Mutating a minibinder against a YadA-like membrane anchor

The target is a Burkholderiaceae protein containing a trimeric autotransporter adhesin YadA-like C-terminal membrane anchor domain, represented by this sequence: MSQLSQAVYAAVGDLPAGTTARQYTDEQIGMVRQGISQVARGAYSGIAAATALTMIPDVDQGKSIAIGIGSATYKGYQAVALGASARISHNLKAKMGVGYSSEGTTVGMGASYQW

The starting minibinder has 91 residues: DEEKASPVQLQYDGFKNREEVVEAAKEIAEKIKEVLVEGGFPPEEVEEVIDEAADEAIEAAEENDGDHMEAFIEVFLILIAAIKELVEENQ

Predicted structure:
């Protein structure tokens, strides 16, 4: 219904001196720009968060826990990540992390086996 | 030139007593503050929120009835929550 209502307003474009049609067009362009900005904020923030998560270190030989903190910026959007990696056994390591940005949270986890 | 924060890491060889967990909480909190300030968060708010979270984490570690690793996991979760709060409040 909201899409139909908007189409009706555009089609009706009742234009005393053409001013209303211009106002409606300017409003629609503004709405499109806002939508594009929201998508861009989400995408750039997610990329920043994923990049920050890549900074989480692996646990070193002879250690059992590593903590990593990192930040990243992508196209002006910032994210911060905190993560940990742990040696579960001599051959098995696990890792997890959380990245925060203005547009959301990213979580990652993984494991590796080596011999 | 825009300066990007370098990754900061801390490595531990287990925890032999609860005091080591408490010291880890302090070290992690200080590094979190460093990264957040370099990332452009307001230094006054960073210090306030992270220091309070560190105090909470230390108390939780000292009161944790589990082993030292369980106490450390609780510290880690408290500090994560503080970072989340800071990021959400500074959108």
């Amino acid at each position: 219904m909201s899409q139909l209502s908007q189409a009706v307003y555009a089609a009706v474009g009742d234009l005393p001196a053409g001013t209303t049609a211009r106002q409606y067009t300017d409003e629609q362009i503004g709405m499109v720009r806002q939508g594009i900005s929201q998508v861009a904020r989400g995408a750039y923030s997610g990329i920043a968060a994923a990049t920050a998560l890549t900074m989480i270190p692996d646990v070193d030989q002879g250690k059992s826990i590593a903590i990593g903190i990192g930040s990243a910026t992508y196209k002006g959007y910032q994210a911060v990540a905190l993560g940990a990696s742990a040696r579960i056994s001599h051959n098995l390591k696990a890792k997890m992390g959380v990245g925060y940005s203005s547009e959301g949270t990213t979580v990652g986890m993984g494991a590796s086996y080596q011999w | 030139d825009e300066e990007k924060a370098s990754p900061v890491q801390l490595q531990y060889d287990g925890f032999k007593n609860r005091e080591e967990v408490v010291e880890a909480a302090k070290e992690i909190a200080e590094k979190i503050k460093e990264v957040l300030v370099e990332g452009g968060f307001p230094p006054e708010e960073v210090e306030e929120v992270i220091d309070e979270a560190a105090d909470e984490a230390i108390e939780a570690a000292e009161e944790n009835d589990g082993d030292h690793m369980e106490a450390f996991i609780e510290v880690f979760l408290i500090l994560i929550a503080a970072i989340k709060e800071l990021v959400e409040e500074n959108q």

The site is mainly a β-sheet. The binder's first strand pairs with the target strand bearing Ile65, Ile67 and Ile69, while its first and third helices cover the sheet's face, reaching target Val80, Leu82 and Tyr100. All structures and outcomes here are computed from models of the interface, not measured. Each design is built on and compared with the best so far, called the template.

What happens with Lys84→Arg, where the binder's third helix rests against target Tyr100? Predicted binding is about the same, and the template stays. Arginine also meets Tyr100, probably because both long, positive side chains can lie along an aromatic ring.

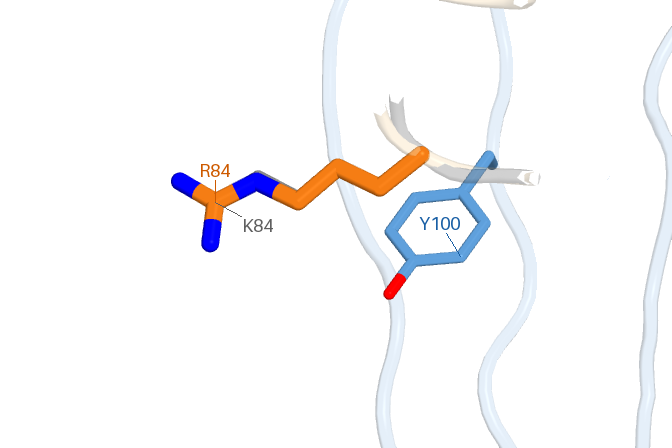
Lys84→Arg beside target Tyr100, with the old side chain gray, the new one orange and the target blue. Here and below, any dashes link polar atoms that lie close in one sampled model; the text goes by what most predictions agree on, which may be fewer bonds.

The binder's terminal Gln91 touches target Ser102. Does Gln91→Tyr make a difference? The complex is expected to be about as stable, so glutamine remains. Tyrosine adds contact with target Ser101 and a hydrogen bond to Gln78, but contacts made by a potentially mobile chain end may be worth little.

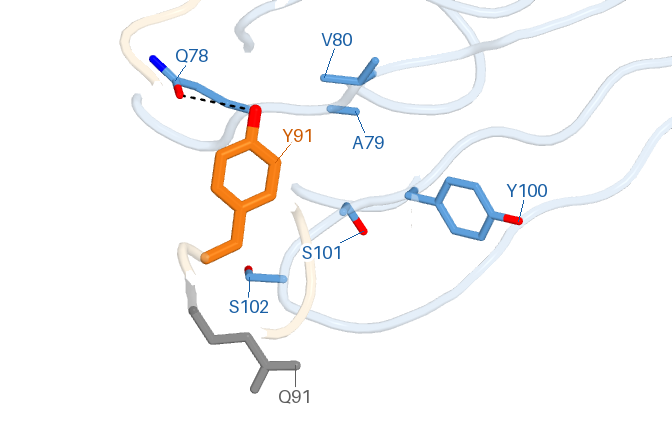
Gln91→Tyr with target Gln78, Ser101, Ser102 and their neighbors.

How do Glu3→Leu, Gln9→Glu and Phe41→Tyr fare together? Binder Glu3 has no consistent partner, Gln9 touches target Pro57, and Phe41 touches target Val80. This design is expected to be a stronger binder and becomes the template. Leu3 settles against target Thr51 and Tyr74, Tyr41 adds target Gln78, and binder Tyr12 now reaches target Ile67. Glu9 keeps its contact but sits near the like charge of target Asp60. The added packing may outweigh that repulsion, though no single mutation can be credited.

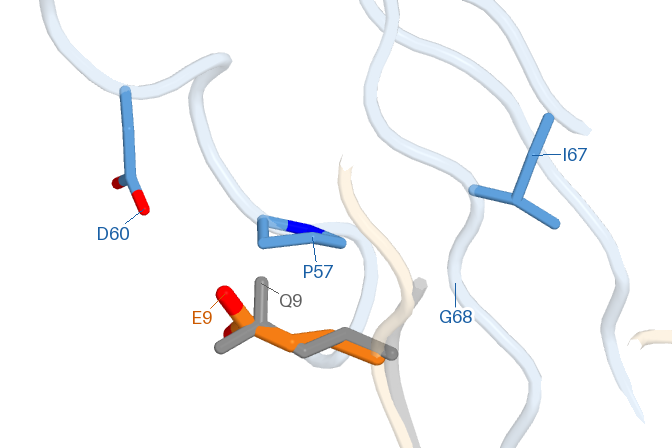
Gln9→Glu with target Pro57, Asp60, Ile67 and Gly68.

Binder Asp1 only grazes target Lys75. What does a large aromatic do here, in Asp1→Trp? It leaves predicted stability essentially unchanged and is not kept. Tryptophan finds no lasting contact, so its bulk presumably goes unused.

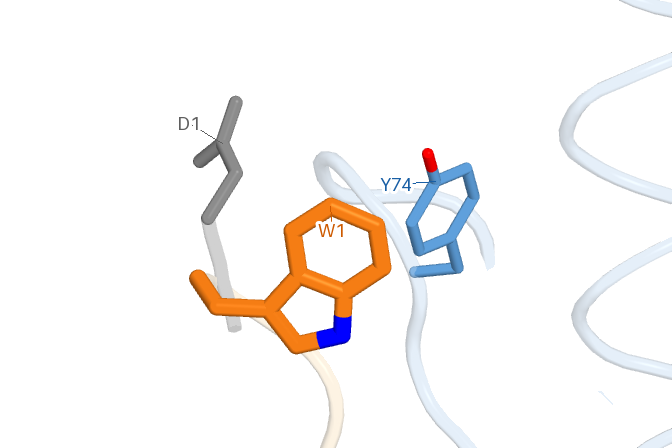
Asp1→Trp with target Tyr74, the old binder overlaid on the new pose.

In the binder's strand, Leu10 pairs its backbone with target Ile67. What follows from Leu10→Glu? The mutation is predicted to destabilize the complex greatly and is dropped. The binder can no longer be placed reliably, so its new contacts are unknown. A charge beside the target's isoleucines may be costly, and glutamate also favors strands less than leucine does.

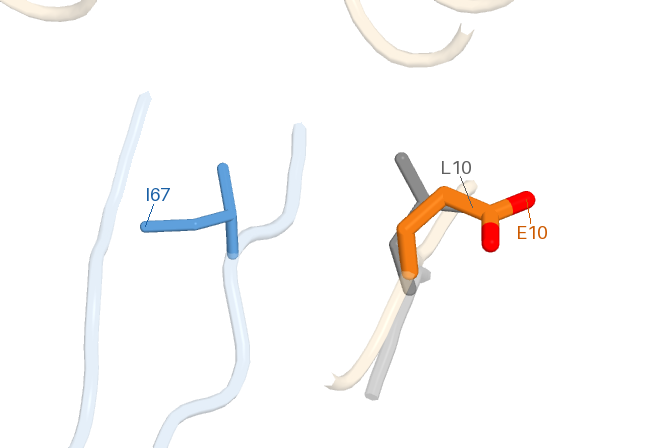
Leu10→Glu with target Ile67.

Binder Lys4 likewise pairs through its backbone, with target Thr73. How does Lys4→His compare? Expected binding holds level, and lysine stays. Histidine makes the same backbone hydrogen bond, suggesting that the side chain matters little here.

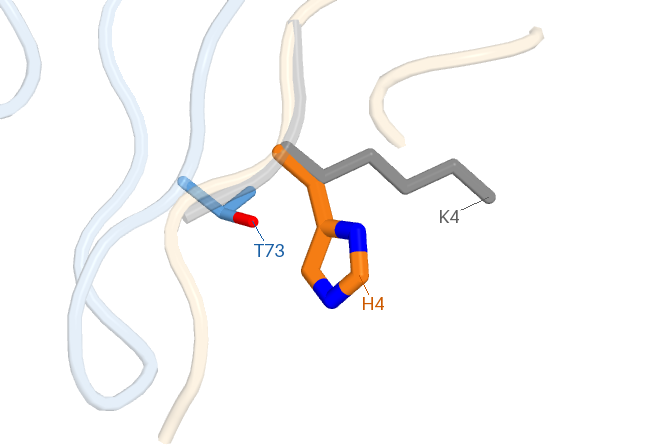
Lys4→His with target Thr73.

Binder Gln11 hydrogen-bonds to the backbone of target Asp58 and Asp60, and touches Val59, Lys63 and Ala66. What about the similarly sized Gln11→Met? A weaker binder is expected, so glutamine is retained. Methionine fills the same space and adds target Pro57, while binder Glu9 moves away from target Asp60. The hydrogen bonds to the loop are gone, however, and nonpolar contact apparently cannot replace what the amide supplies.

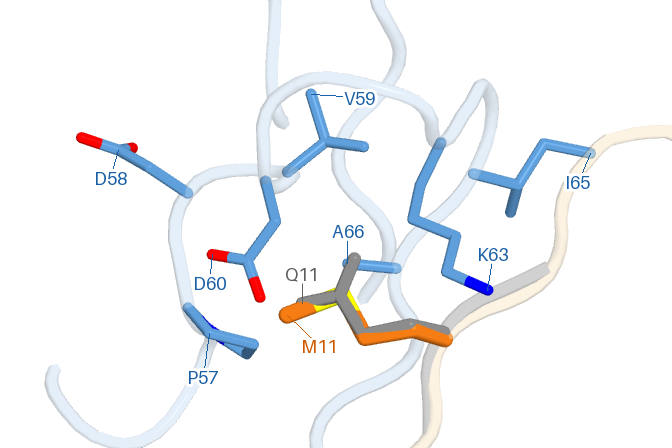
Gln11→Met with target Pro57, Asp58, Val59, Asp60, Lys63, Ile65 and Ala66.

Back opposite target Thr73, does Lys4→Arg change anything? It is predicted neither to stabilize nor to destabilize the complex, and the template stands. The backbone bond persists, again suggesting that this position works through its main chain.

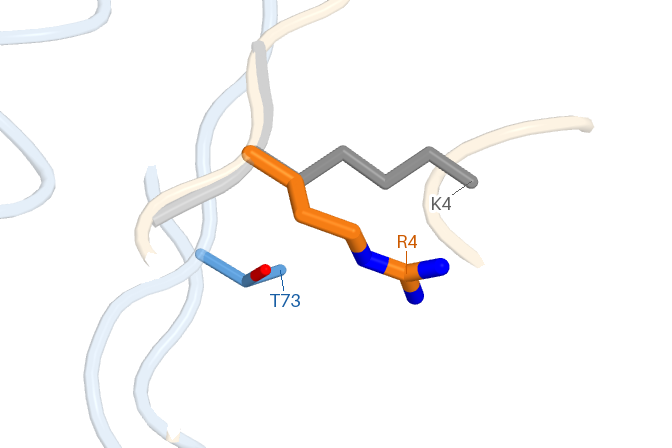
Lys4→Arg with target Thr73.

Binder Leu3 lies against target Thr51 and Tyr74. How does a ring fare there, with Leu3→Phe? The design is expected to bind about equally well, and leucine stays. Phenylalanine keeps Thr51 but loses Tyr74, so this patch seems to accept more than one hydrophobic shape.

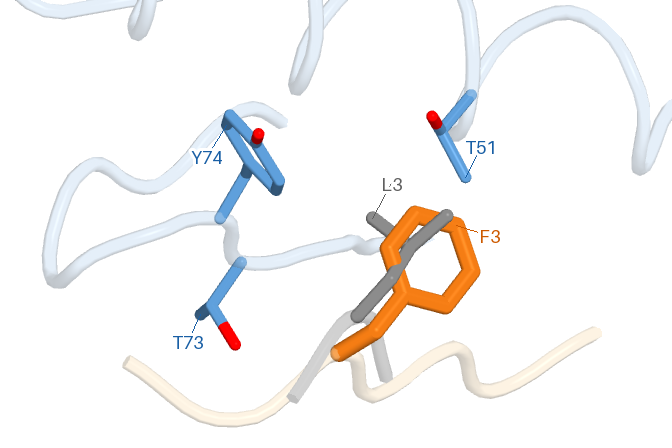
Leu3→Phe with target Thr51, Thr73 and Tyr74.

What comes of combining Asp13→Ser, in a binder loop touching target Lys63, with Met69→Gln, in the third helix against target Ile65? Predicted stability hardly moves, and neither is adopted. Ser13 makes a backbone hydrogen bond to target Ser64, while binder Tyr12 and Gly14 lose similar bonds to it, and Gln69 has no regular partner. The methionine contact may be dispensable, or the changes may offset each other.

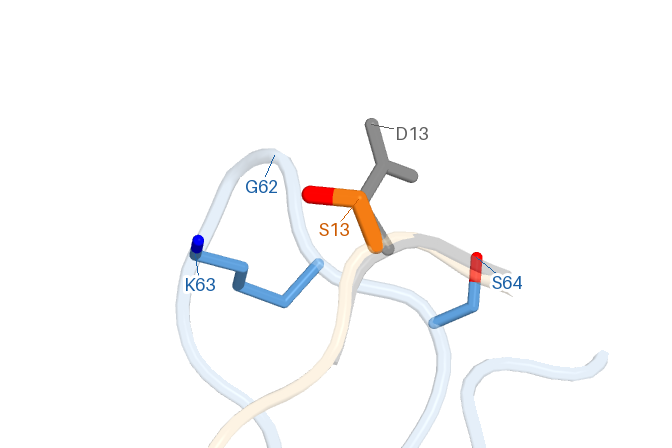
Asp13→Ser with target Gly62, Lys63 and Ser64.

Binder Phe76 spans target Ile67, Leu82, Gly83 and Ala84. What if Phe76→Gln comes with Met69→Ile, at the contact with target Ile65? The pair is predicted to destabilize the complex and is discarded. Gln76 only brushes Leu82, Ile69 makes no lasting contact, and binder Tyr12, Asp13 and Gln91 lose interactions too. Removing a large ring from a hydrophobic surface is a plausible cause, since the previous design tolerates losing the contact at position 69, but that mutation is not tested alone.

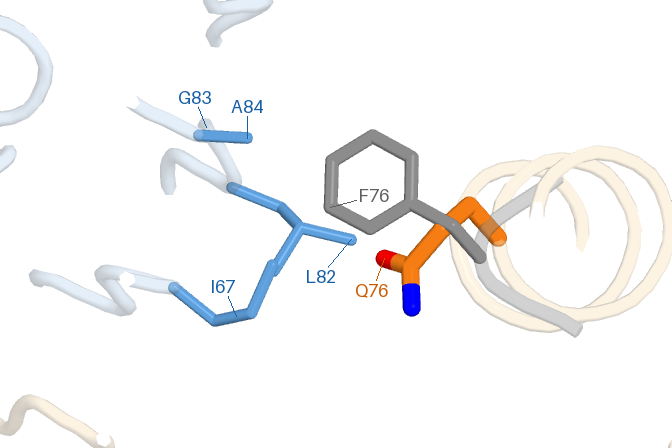
Phe76→Gln with target Ile67, Leu82, Gly83 and Ala84.

What is the joint effect of Glu2→Arg, Pro7→Glu and Tyr12→His? Binder Glu2 skims target Thr73, Pro7 meets target Met55, and Tyr12 pairs with target Ser64 and Ile65 while touching Ile67. This is expected to be a far weaker binder, and the template is unchanged. No dependable bound arrangement emerges. New charges and a more polar ring may disturb strand pairing, but their shares cannot be separated.

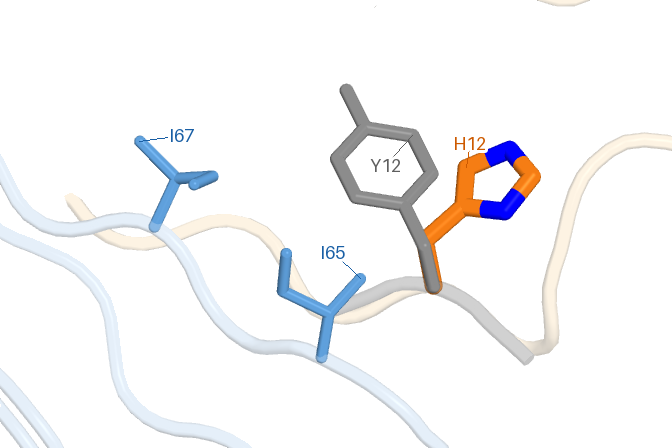
Tyr12→His with target Ile65 and Ile67.

In the binder's third helix, Ile80 contacts target Leu82, Val98 and Tyr100. What does the smaller side chain of Ile80→Ala do? It is predicted to stabilize the complex and enters the template. Ala80 touches only Tyr100, now with a backbone hydrogen bond to it, while binder Tyr12 and Gln91 give up interactions. Less bulk may let the helix sit more comfortably against the tyrosine.

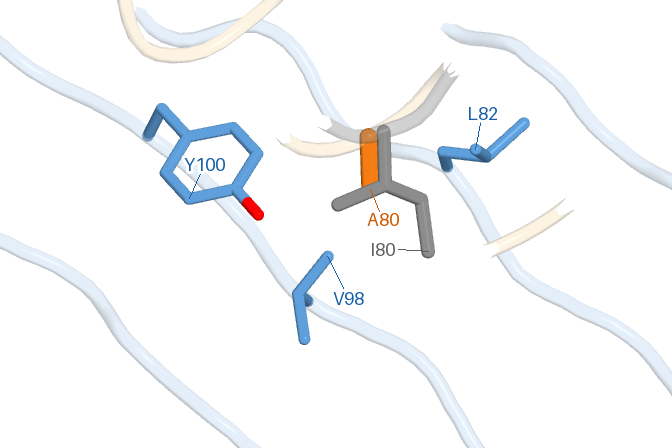
Ile80→Ala with target Leu82, Val98 and Tyr100.

Binder Val35, in the first helix, covers target Ile69 and Gly70. How does Val35→Leu fare alongside Leu3→Lys, at target Thr51 and Tyr74? A much weaker binder is expected, and both are set aside. Lys3 loses that patch but pairs with target Thr73. Leu35 extends to target Ser71, whose backbone bond with binder Ser6 disappears, although binder Val8 gains contact with target Ile69. Crowding of the paired strands, lost hydrophobic contact, or both could be responsible.

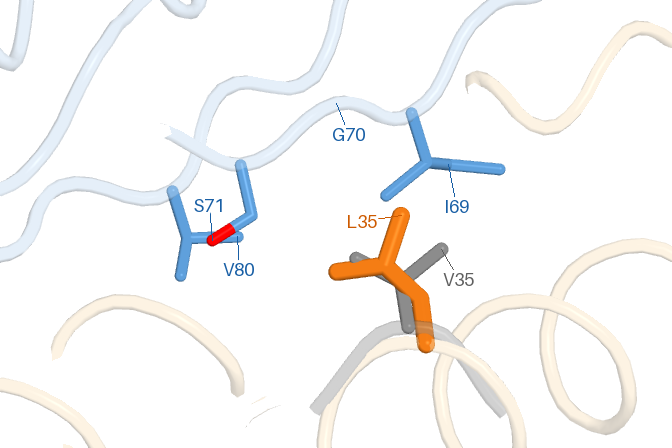
Val35→Leu with target Ile69, Gly70, Ser71 and Val80.

What about Ser6→Tyr, at that backbone pairing with target Ser71? The result is expected to be a stronger binder and becomes the template. Tyr6 keeps the same bond, and binder Tyr12 regains target Ile67. The contacts at position 6 do not explain the gain, though tyrosine's preference for strands may contribute.

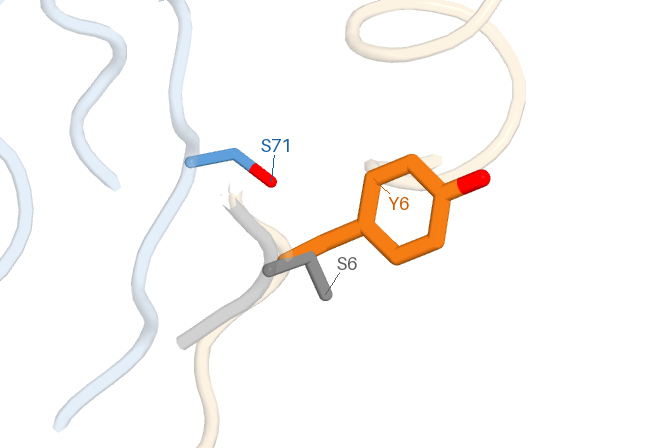
Ser6→Tyr with target Ser71.

Binder Lys4 pairs with target Thr73, and binder Phe72 leans on target Ile65 and Ile67. Where do Lys4→Glu and Phe72→Tyr lead? Together they are predicted to destabilize the complex, so neither is kept. Glu4 preserves the backbone bond, Tyr72 loses Ile67, and contacts elsewhere come and go. A hydroxyl may suit the isoleucines poorly, but the charge reversal could also matter.

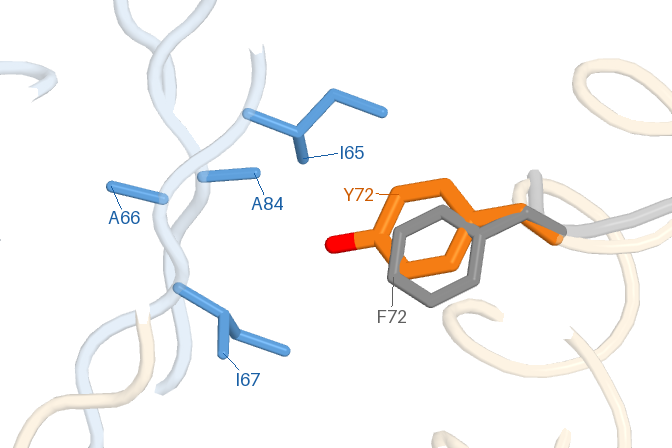
Phe72→Tyr with target Ile65, Ala66, Ile67 and Ala84.

Binder Pro7 touches target Met55, while binder Glu89, in the third helix, has no regular partner. What do Pro7→Gly and Glu89→Leu bring? They are predicted to stabilize the complex, and both are carried forward. Gly7 lightly contacts target Met55, Ile69 and Gly70, and Leu89 stays off the interface. Binder Val8 gains contact with target Ile69, while binder Tyr12 and Asp13 lose some packing. Removing proline may relax the strand, or leucine may help the helix; the contacts do not settle it.

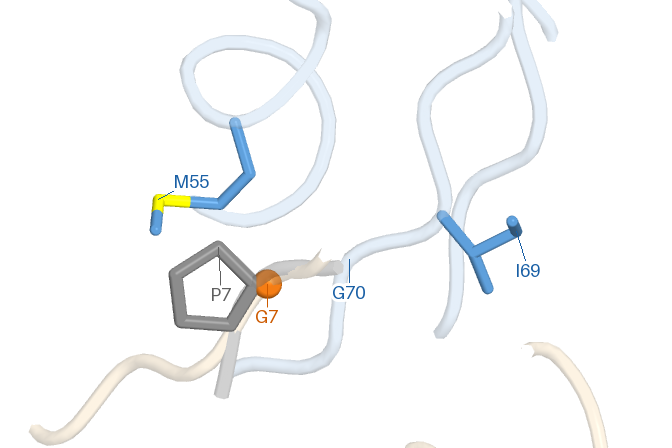
Pro7→Gly with target Met55, Ile69 and Gly70.

The best design overall carries Glu3→Leu, Ser6→Tyr, Pro7→Gly, Gln9→Glu, Phe41→Tyr, Ile80→Ala and Glu89→Leu. Its interface is confidently modelled, and it is expected to be a far stronger binder than the start. Its sequence is: DELKAYGVELQYDGFKNREEVVEAAKEIAEKIKEVLVEGGYPPEEVEEVIDEAADEAIEAAEENDGDHMEAFIEVFLILAAAIKELVELNQ

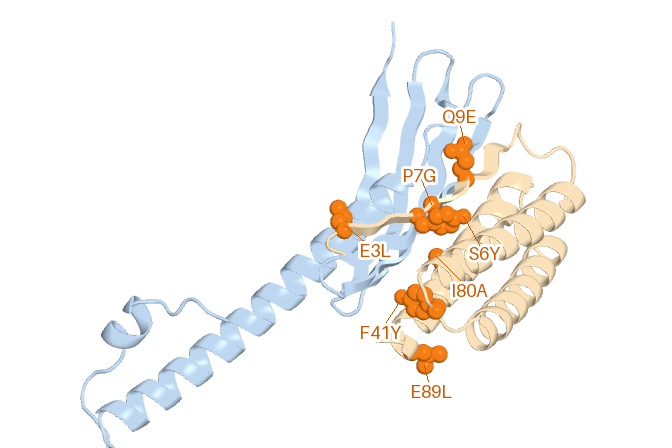
The final complex, with the target pale blue, the binder pale orange and side chains that differ from the start as orange spheres.

Against this target, the predictions favor a long binder strand whose even positions from 2 to 12 pair with the target backbone from Lys75 to Ser64. Along it they favor a hydrophobic residue at 3, tyrosine at 6, leucine at 10 and a glutamine at 11 that bonds to the target loop. Glycine at 7 is favored in company with leucine at 89, and position 4 accepts lysine, histidine or arginine.

Over the sheet, the models favor nonpolar cover from binder Ile28, Ile32, Val35, Leu36, Phe72, Phe76, Ile83 and Val87, with Tyr41 at target Gln78 and a small residue at 80 near target Tyr100. They disfavor glutamate at binder position 10 and methionine at 11. On the less certain evidence of combined mutations, they also argue against lysine at 3, glutamate at 7, histidine at 12, extra bulk at 35 and more polar side chains at 72 or 76.